# Side-chain changes in an antibody Fv designed against a DUF1797 family protein

The target is a DUF1797 family protein from Lactobacillales: MVDSKLKEIINRLAKTTEAEETNRTRRFARDGEDVCAVTYDPTTGSFTFEDLKRNESYEFDNIDLAAIEVFDIL

The starting Fv, numbered sequentially along its heavy (H:) and light (L:) chains, with target residues left unprefixed, is: VH: EVQLEESGGGLVTPGGSLRLSCAASGYTIGFRSTSWVRQTPEKRLEWVAFIRRYSDDTSYPDTVKGRFTISRDDAKNTLYLQMSSLQSEDTAMYYCTRLLALIFEYWGRGTTLTVSS VL: QAVVTQESALTTSPGETVTLTCRSSTGAITDGNYANWVQEKPDHLFTGLIGATNQRIAGVPVRFSGSLIGGKAALTITGAQTEDEAIYFCALAELYGAVFGGGTKLTVL

The predicted pose of the binder on its target:
């Protein structure tokens, strides 16, 4: 079980939802290279997950799903 | 176009073994998490195996733990479900299904396992 | 161990709005159960419709929507069509697994 890694990812994404946050994108690296990014849009309440290597993106309203996508790729 | 094609089903006697395959096309199988789900003759759906994308992390319900093993062959773009100690309650149509996070996105057409004396 | 319960069968007519529900034996269903809805059509054709309560899968018609109503997960078909006649399964998802309901046979007459 990798609960502490998933919890850390959720905590980092949760900061992007704070009202005064100015940088709403978080990038995640594997072996020193960014592999994905997550951006929160407060007007829609959605997280956009980007797979930087495959140039694919997915939107989730639920922070947990965005965090799972990050967790799986790391 | 994403497609999943299961194969390898058949008739086995109780205590027997069988390996199912799930061939993916339109994407690389290891880039998405995949589950095996079975539909019993009573039309109930049961999750039976999970493999995490990019890894060999797997999970199973207690009903099949120790008897079923999911694996991935990246070179063949194929998943396998190795089943052993099969019993009549394992009779079902077996599907592989591609996940997006916790969302069951795409399903194959299934392959039938019958366990009978 | 949770038991997930759905209506055995429902009947509707083309153009009507129908709601299917999904209940858990362990308590109210919340967004933390990540409810999924899956459609089975004849010849074992399974199609994912909705996950995480209300998130429509790409390509699924907008007439399908998901929600929570009174502690149950709900699938609403707004303006049912004859092609919507199918069996609909709900699933409560976990990090590495899921518990499926018994399915609802929807007839559109």
């Amino acid at each position: 079980m990798v609960d502490s890694k998933l919890k850390e990812i959720i905590n980092r994404l949760a900061k992007t939802t704070e009202a005064e946050e100015t940088n709403r994108t978080r990038r995640f690296a594997r072996d020193g290279e960014d592999v994905c990014a997550v951006t929160y849009d407060p007007t829609t309440g959605s997280f956009t997950f980007e797979d930087l290597k495959r140039n694919e993106s997915y939107e989730f309203d639920n922070i947990d799903l965005a965090a799972i996508e990050v967790f799986d790729i790391l | 176009e994403v497609q999943l094609e299961e194969s390898g089903g058949g008739l086995v006697t109780p205590g027997g073994s069988l390996r199912l395959s799930c061939a993916a096309s339109g994407y690389t199988i290891g880039f998405r998490s995949t589950s095996w789900v079975r539909q019993t003759p009573e039309k109930r759906l049961e999750w039976v195996a999970f493999i995490r994308r990019y890894s060999d992390d797997t999970s199973y319900p207690d009903t099949v733990k120790g008897r079923f093993t999911i694996s991935r062959d990246d070179a063949k773009n194929t998943l396998y479900l190795q089943m052993s100690s099969l019993q009549s309650e394992d009779t079902a149509m077996y599907y592989c299904t591609r996940l997006l996070a916790l969302i069951f996105e795409y399903w194959g057409r299934g392959t039938t396992l019958t366990v009978s004396s | 161990q949770a038991v997930v319960t759905q209506e055995s069968a429902l009947t509707t007519s083309p153009g009507e709005t129908v709601t299917l529900t999904c209940r858990s034996s362990t308590g109210a269903i919340t967004d933390g159960n990540y409810a999924n809805w899956v459609q089975e059509k004849p010849d074992h054709l399974f199609t994912g419709l909705i996950g995480a309560t209300n998130q429509r899968i790409a390509g699924v018609p907008v007439r399908f929507s998901g929600s929570l109503i009174g502690g149950k997960a709900a699938l609403t078909i707004t303006g049912a069509q004859t092609e919507d006649e199918a069996i609909y399964f709900c699933a409560l998802a976990e990090l590495y697994g899921a518990v499926f309901g018994g399915g609802t046979k929807l007839t559109v007459l």

All structures and effects on binding described here are predictions from a model, not laboratory measurements.

## Step 1: H:Ala101Ser

In CDR-H3, H:Ala101 rests against Leu65, Ile68 and Glu69 of a target helix, and its backbone hydrogen-bonds to Glu69. The model's call on H:Ala101Ser is better, and this design replaces the starting one as the reference. Serine keeps the backbone bond, trades Ile68 for Phe60 and adds a hydrogen bond to the Leu65 backbone, while H:Leu102 also reaches Leu65. A small hydroxyl probably suits a snug site with a backbone partner nearby.

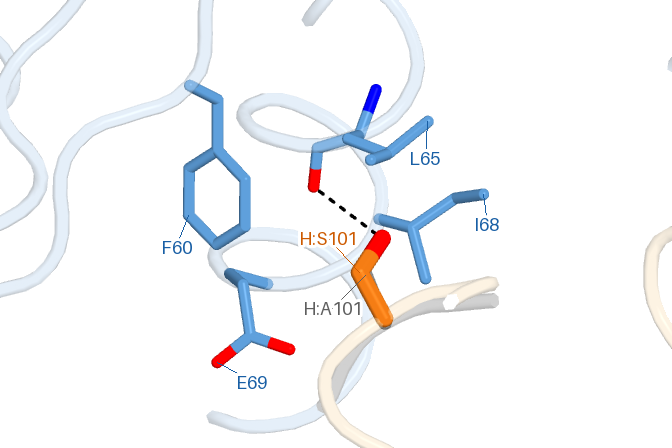
H:Ala101Ser is shown with Phe60, Leu65, Ile68 and Glu69, the old side chain in gray, the new in orange and the target residues in blue. Only one of the repeated predictions is pictured each time, with dashes for its possible hydrogen bonds; the text goes by what most predictions agree on, which may be fewer bonds.

## Step 2: L:Gln55Asn

L:Gln55, in CDR-L2, lies against Phe60 and hydrogen-bonds to the backbone of Glu59 and Asp61. Per the model, binding after L:Gln55Asn moves downward from the reference. Asparagine bonds only to Asp61, and L:Tyr34 loses contact with Leu65. The shorter amide seems unable to reach the target strand.

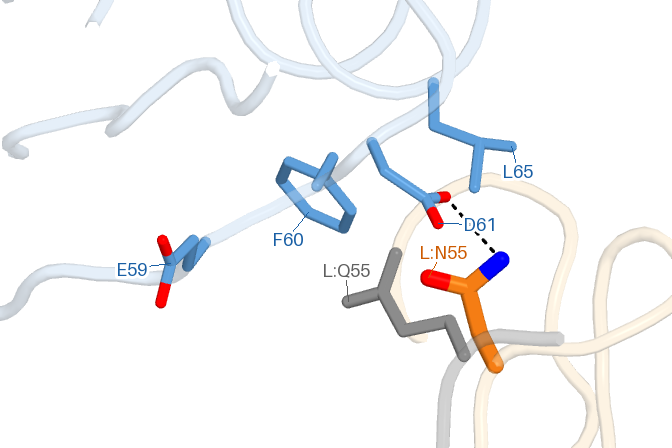
L:Gln55Asn is shown with Glu59, Phe60, Asp61 and Leu65.

## Step 3: H:Phe31Asp and L:Tyr34Phe

H:Phe31, in CDR-H1, leans on Arg54 in a target loop. L:Tyr34, in CDR-L1, covers Asp64 and Leu65 and hydrogen-bonds to Asp64. Introducing H:Phe31Asp and L:Tyr34Phe greatly decreases predicted affinity. The aspartate forms a salt bridge with Arg54, but phenylalanine cannot hydrogen-bond to Asp64, and H:Arg52 and H:Arg53 lose their salt bridges to Asp72. These losses may outweigh the new ion pair, though neither change can be singled out.

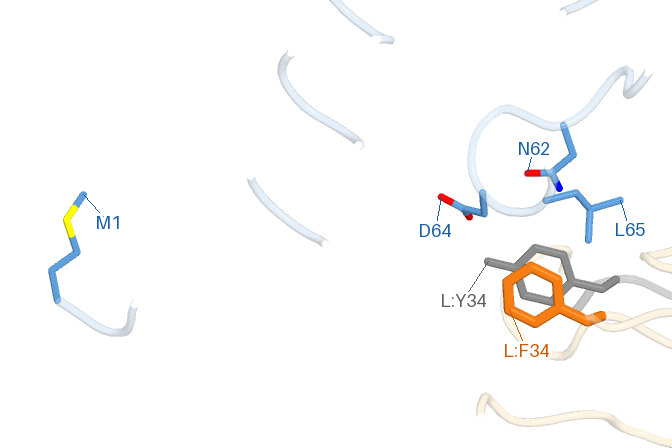
L:Tyr34Phe is shown with Met1, Asn62, Asp64 and Leu65.

## Step 4: H:Arg32Lys and H:Leu102Pro

H:Arg32, in CDR-H1, forms a salt bridge with Glu69, and H:Leu102, in CDR-H3, sits on Leu65 and Ile68. Following H:Arg32Lys and H:Leu102Pro, modelled binding is sharply reduced. The model cannot place the Fv reliably, so no new contacts can be read. Lysine's shorter reach or proline's constraint on the loop could be responsible.

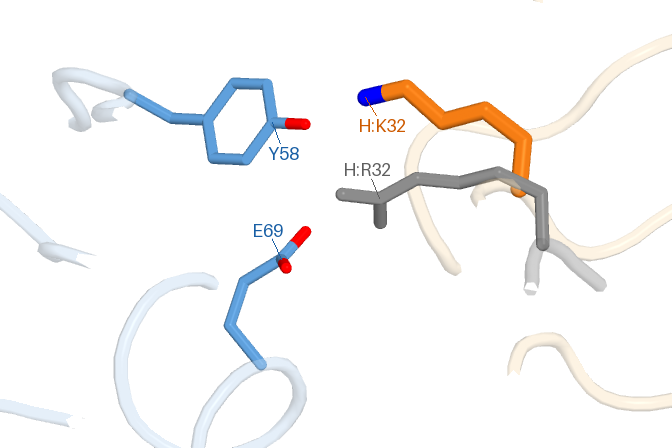
H:Arg32Lys is shown with Tyr58 and Glu69.

## Step 5: H:Ser101Val and L:Asp31Leu

H:Ser101 nestles among Phe60, Leu65 and Glu69, hydrogen-bonding to the latter two, while L:Asp31, in CDR-L1, only grazes Asn62. With H:Ser101Val and L:Asp31Leu in place, binding drops, per the model. Valine adds contact with Ile68 but makes neither hydrogen bond, and H:Leu102 loses Ile68. The new leucine remains peripheral, making valine the likelier cause, although the pairing leaves this unproven.

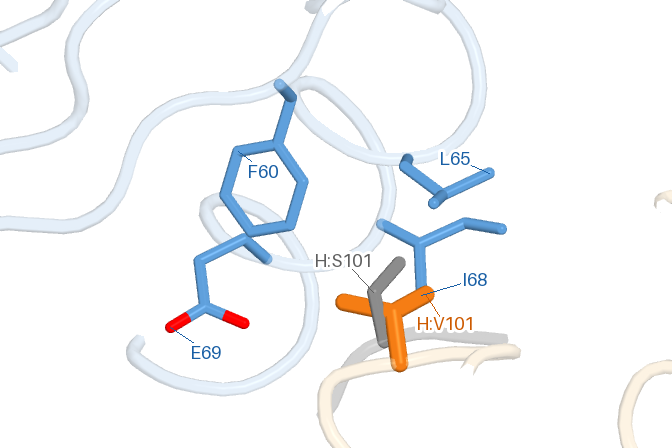
H:Ser101Val is shown with Phe60, Leu65, Ile68 and Glu69.

## Step 6: H:Ile103Arg and L:Leu95Phe

H:Ile103, in CDR-H3, touches Leu65, and L:Leu95, in CDR-L3, touches Met1 and Ile68. The computed verdict on H:Ile103Arg with L:Leu95Phe is far worse. No dependable binding geometry emerges. A charge against Leu65 or a bulky ring beside Ile68 could each disrupt this hydrophobic patch.

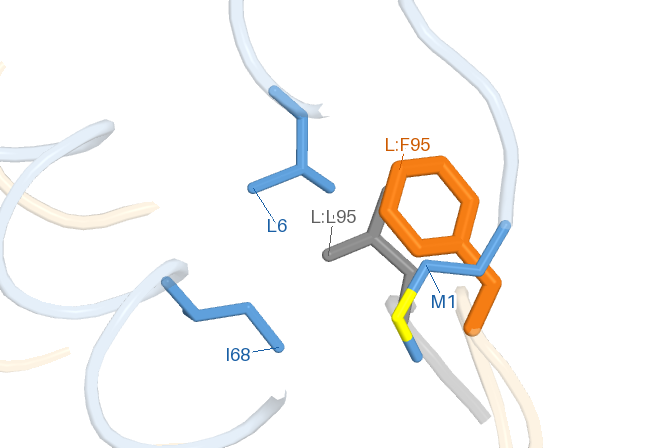
L:Leu95Phe is shown with Met1, Leu6 and Ile68, the variant laid onto the earlier design's pose.

## Step 7: H:Ser101Ala and L:Tyr34Phe

The hydroxyls of H:Ser101 and L:Tyr34 bond to the Leu65 backbone and to Asp64, respectively. Per the model, binding after H:Ser101Ala and L:Tyr34Phe moves steeply downward. Both hydroxyls are gone, and the complex is too uncertain to interpret. Since the starting design forms an interface with alanine at this position, suspicion falls on the missing tyrosine hydroxyl, as it may in step 3.

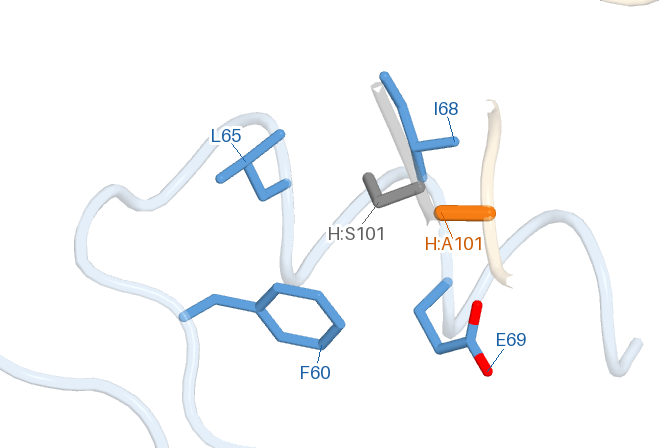
H:Ser101Ala is shown with Phe60, Leu65, Ile68 and Glu69.

## Step 8: L:Leu95Ile

L:Leu95 contacts Met1 and the helical Ile68. Introducing L:Leu95Ile leaves predicted affinity essentially unchanged, and the reference retains leucine. Isoleucine only brushes Leu6 and Ile68. Close packing here appears dispensable, at least with a similarly sized aliphatic residue.

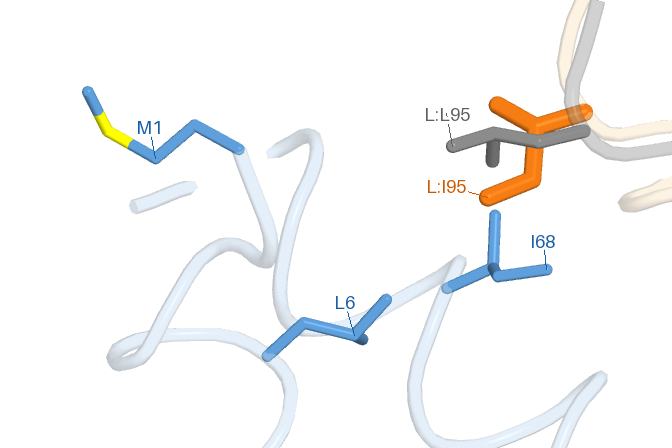
L:Leu95Ile is shown with Met1, Leu6 and Ile68.

## Step 9: H:Leu102Pro

H:Leu102 lies across Leu65 and Ile68. Following H:Leu102Pro alone, computed binding is severely reduced. Again the model finds no trustworthy placement. Proline offers less hydrophobic reach and probably distorts the backbone beside H:Ser101. This change would suffice to explain step 4, leaving the effect of H:Arg32Lys unknown.

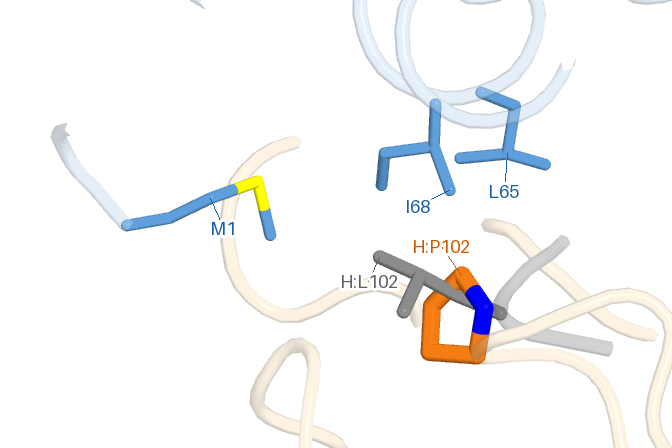
H:Leu102Pro is shown with Met1, Leu65 and Ile68, the variant laid onto the earlier design's pose.

## Step 10: H:Arg52Lys and H:Tyr54Val

In CDR-H2, H:Arg52 forms a salt bridge with Asp72, while H:Tyr54 hydrogen-bonds to Arg54 and touches Ile73. With H:Arg52Lys and H:Tyr54Val, binding rises, per the model, and both changes enter the reference. Lysine touches Asp72 without a salt bridge, valine fits against Arg54 and Ile73, and H:Arg53 gains a salt bridge to Asp51. The compact valine may let the loop settle more favorably, but this step cannot apportion the credit.

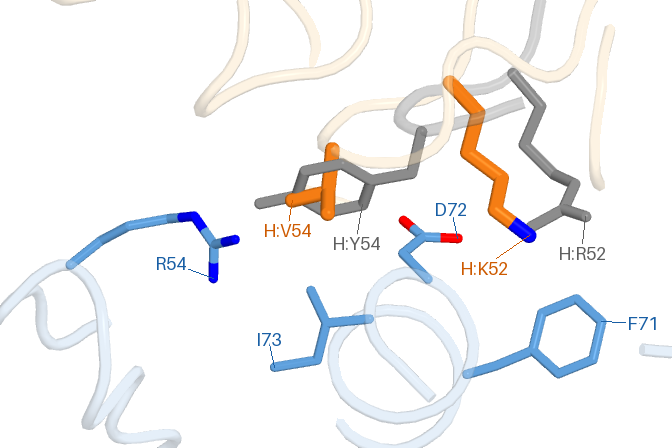
H:Tyr54Val and H:Arg52Lys are shown with Arg54, Phe71, Asp72 and Ile73.

## Step 11: H:Leu100Ile

H:Leu100, in CDR-H3, rests on the strand aromatics Tyr58 and Phe60. The model's call on H:Leu100Ile is worse. Isoleucine reaches both rings, but H:Arg32 leaves Tyr58 and gains a salt bridge to Glu56, while H:Arg53 comes close to the like-charged Arg54. Branching nearer the backbone may shift the neighboring loops unfavorably.

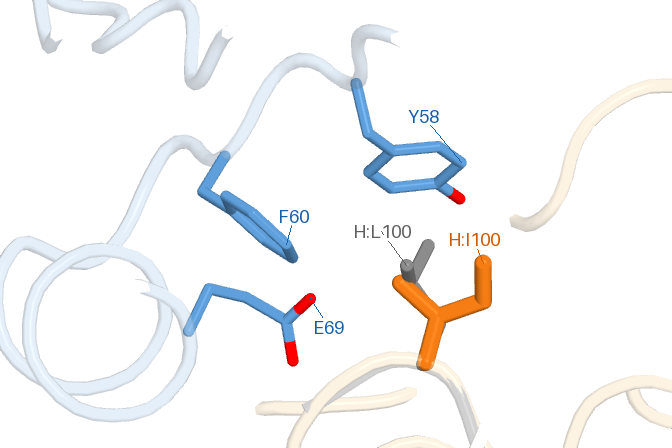
H:Leu100Ile is shown with Tyr58, Phe60 and Glu69.

## Step 12: H:Lys52Arg

H:Lys52 lies against Asp72 on the target helix. Per the model, binding after H:Lys52Arg moves neither up nor down appreciably, so lysine stays. Arginine restores the salt bridge and adds contact with Phe71, to no evident benefit. With the two basic residues apparently interchangeable, the predicted gain in step 10 most likely comes from H:Tyr54Val.

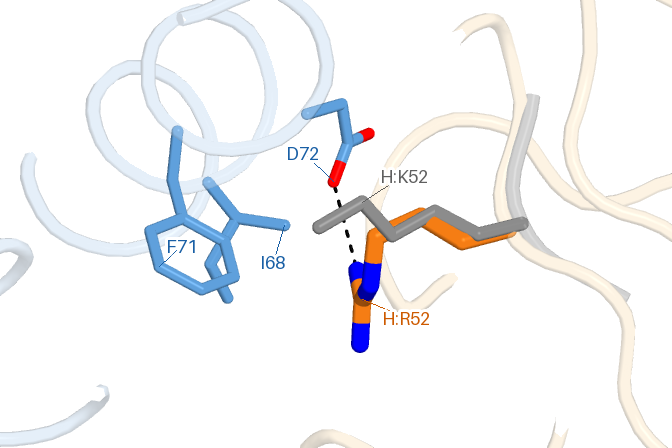
H:Lys52Arg is shown with Ile68, Phe71 and Asp72.

## Step 13: H:Arg32Val and H:Lys52Asn

H:Arg32 lies along Tyr58 and pairs with Glu69, and H:Lys52 contacts Asp72. Introducing H:Arg32Val and H:Lys52Asn markedly decreases predicted affinity. The shorter replacements scarcely reach Tyr58 and Asp72, and the H:32 salt bridge disappears. H:Arg53 also loses its hydrogen bond to the Glu69 backbone, and H:Val54 parts from Arg54. The acidic helix probably needs long, positive partners, though the share of each change is unresolved.

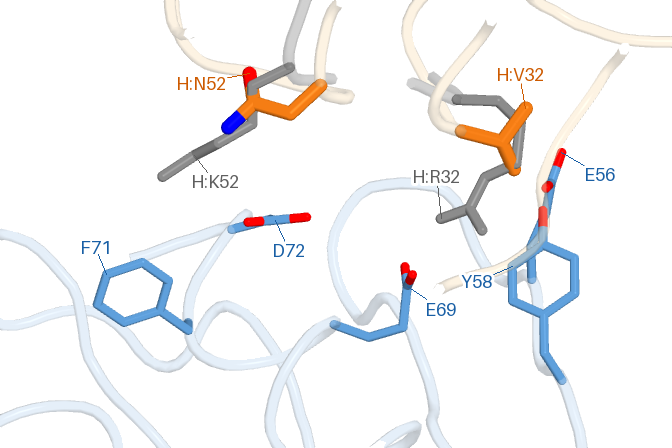
H:Arg32Val and H:Lys52Asn are shown with Glu56, Tyr58, Glu69, Phe71 and Asp72.

## Step 14: H:Ser33Asp

H:Ser33, in CDR-H1, makes only glancing contact with Asp72. Following H:Ser33Asp, modelled binding is reduced. The new carboxylate sits near that of Asp72, and repulsion plausibly explains why H:Lys52 loses Asp72, H:Arg53 loses Asp51 and H:Val54 loses Arg54. Even a marginal position can matter once it carries a charge.

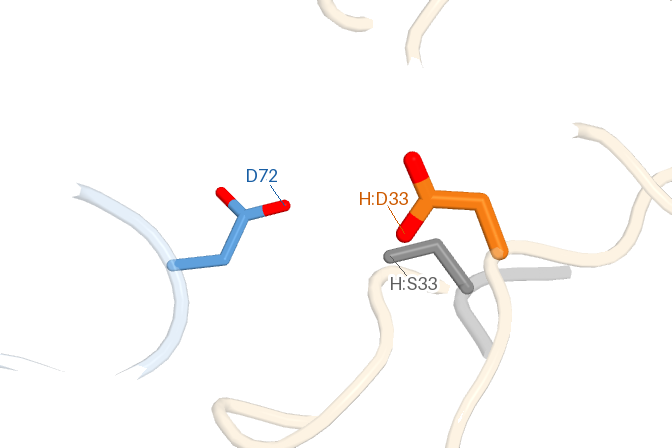
H:Ser33Asp is shown with Asp72.

## Step 15: H:Phe31Lys

The ring of H:Phe31 sits against Arg54. With H:Phe31Lys, binding drops heavily, per the model. Lysine turns to form a salt bridge with Glu56, and H:Arg32 gives up Glu69 for a hydrogen bond to Tyr58. H:Arg53 loses the Glu69 backbone and nears Arg54, and H:Val54 loses Ile73. As in step 3, a charged replacement gains an ion pair while helix contacts disappear, suggesting that the ring helps position these loops.

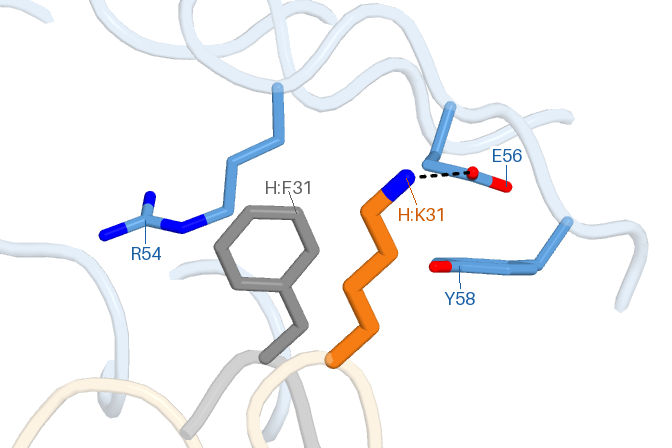
H:Phe31Lys is shown with Arg54, Glu56 and Tyr58.

## Step 16: H:Leu100Thr

H:Leu100 spans Tyr58 and Phe60. The computed verdict on H:Leu100Thr is far worse. Threonine still touches both, but H:Arg32 swaps Glu69 for a hydrogen bond to Tyr58, H:Val54 loses Ile73, and H:Arg53 approaches Arg54. Threonine branches near the backbone like isoleucine and is also smaller and polar, which may explain the larger penalty.

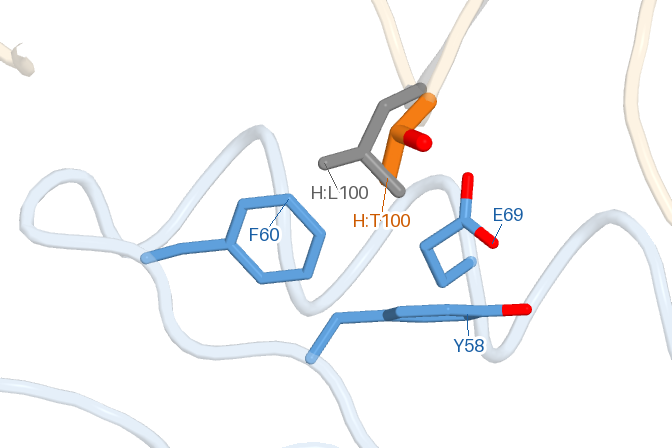
H:Leu100Thr is shown with Tyr58, Phe60 and Glu69.

## Step 17: H:Val54Asn and H:Leu100Phe

H:Val54 contacts Arg54 and Ile73, and H:Leu100 contacts Tyr58 and Phe60. Per the model, binding after H:Val54Asn and H:Leu100Phe moves far downward. The predicted complex is too uncertain to show why. An amide may suit Ile73 poorly, or a larger ring may crowd the target's aromatics.

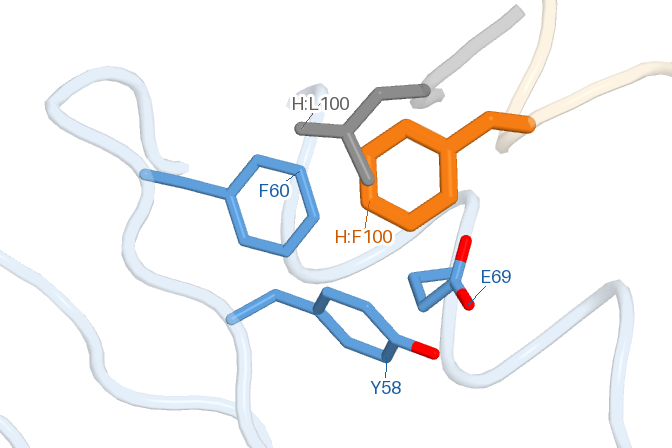
H:Leu100Phe is shown with Tyr58, Phe60 and Glu69.

## The resulting design and the target's preferences

The best design is the reference from step 10, carrying H:Ala101Ser, H:Arg52Lys and H:Tyr54Val. It is predicted to bind far better than the starting Fv, with a confidently modelled interface.

Its sequence is: VH: EVQLEESGGGLVTPGGSLRLSCAASGYTIGFRSTSWVRQTPEKRLEWVAFIKRVSDDTSYPDTVKGRFTISRDDAKNTLYLQMSSLQSEDTAMYYCTRLLSLIFEYWGRGTTLTVSS VL: QAVVTQESALTTSPGETVTLTCRSSTGAITDGNYANWVQEKPDHLFTGLIGATNQRIAGVPVRFSGSLIGGKAALTITGAQTEDEAIYFCALAELYGAVFGGGTKLTVL

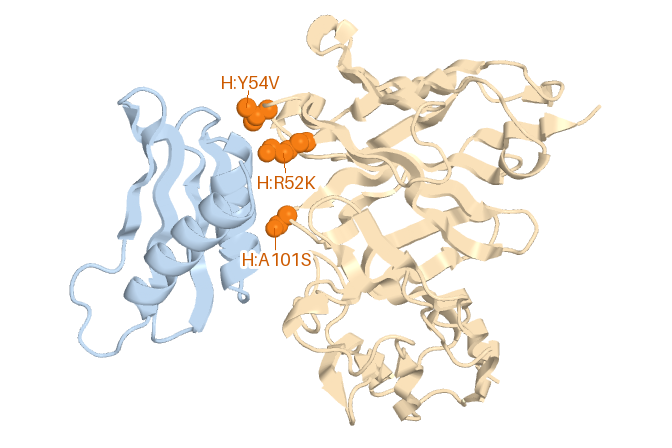
The whole final complex is shown with the target in pale blue, the binder in pale orange and the side chains that differ from the start as orange spheres.

The predictions favor aliphatic cover for the target's hydrophobic patch: leucine at H:100 against Tyr58 and Phe60, and H:Leu102, H:Ile103 and leucine or isoleucine at L:95 around Leu65 and Ile68. Precisely placed polar groups accompany this packing, with serine at H:101 for the Leu65 backbone, glutamine at L:55 for the Glu59 and Asp61 backbone, and probably tyrosine at L:34 for Asp64.

The acidic Glu69, Asp72 and Asp51 appear to favor long basic side chains, supplied by H:Arg32, H:Arg53 and either lysine or arginine at H:52. Beside Arg54, the model prefers phenylalanine at H:31 and a compact valine at H:54, which also reaches Ile73.

The predictions argue against proline at H:102, isoleucine or threonine at H:100, a shorter amide at L:55, negative charge near Asp72, and charged replacements at H:31 whose new salt bridges come with weaker contact along the helix.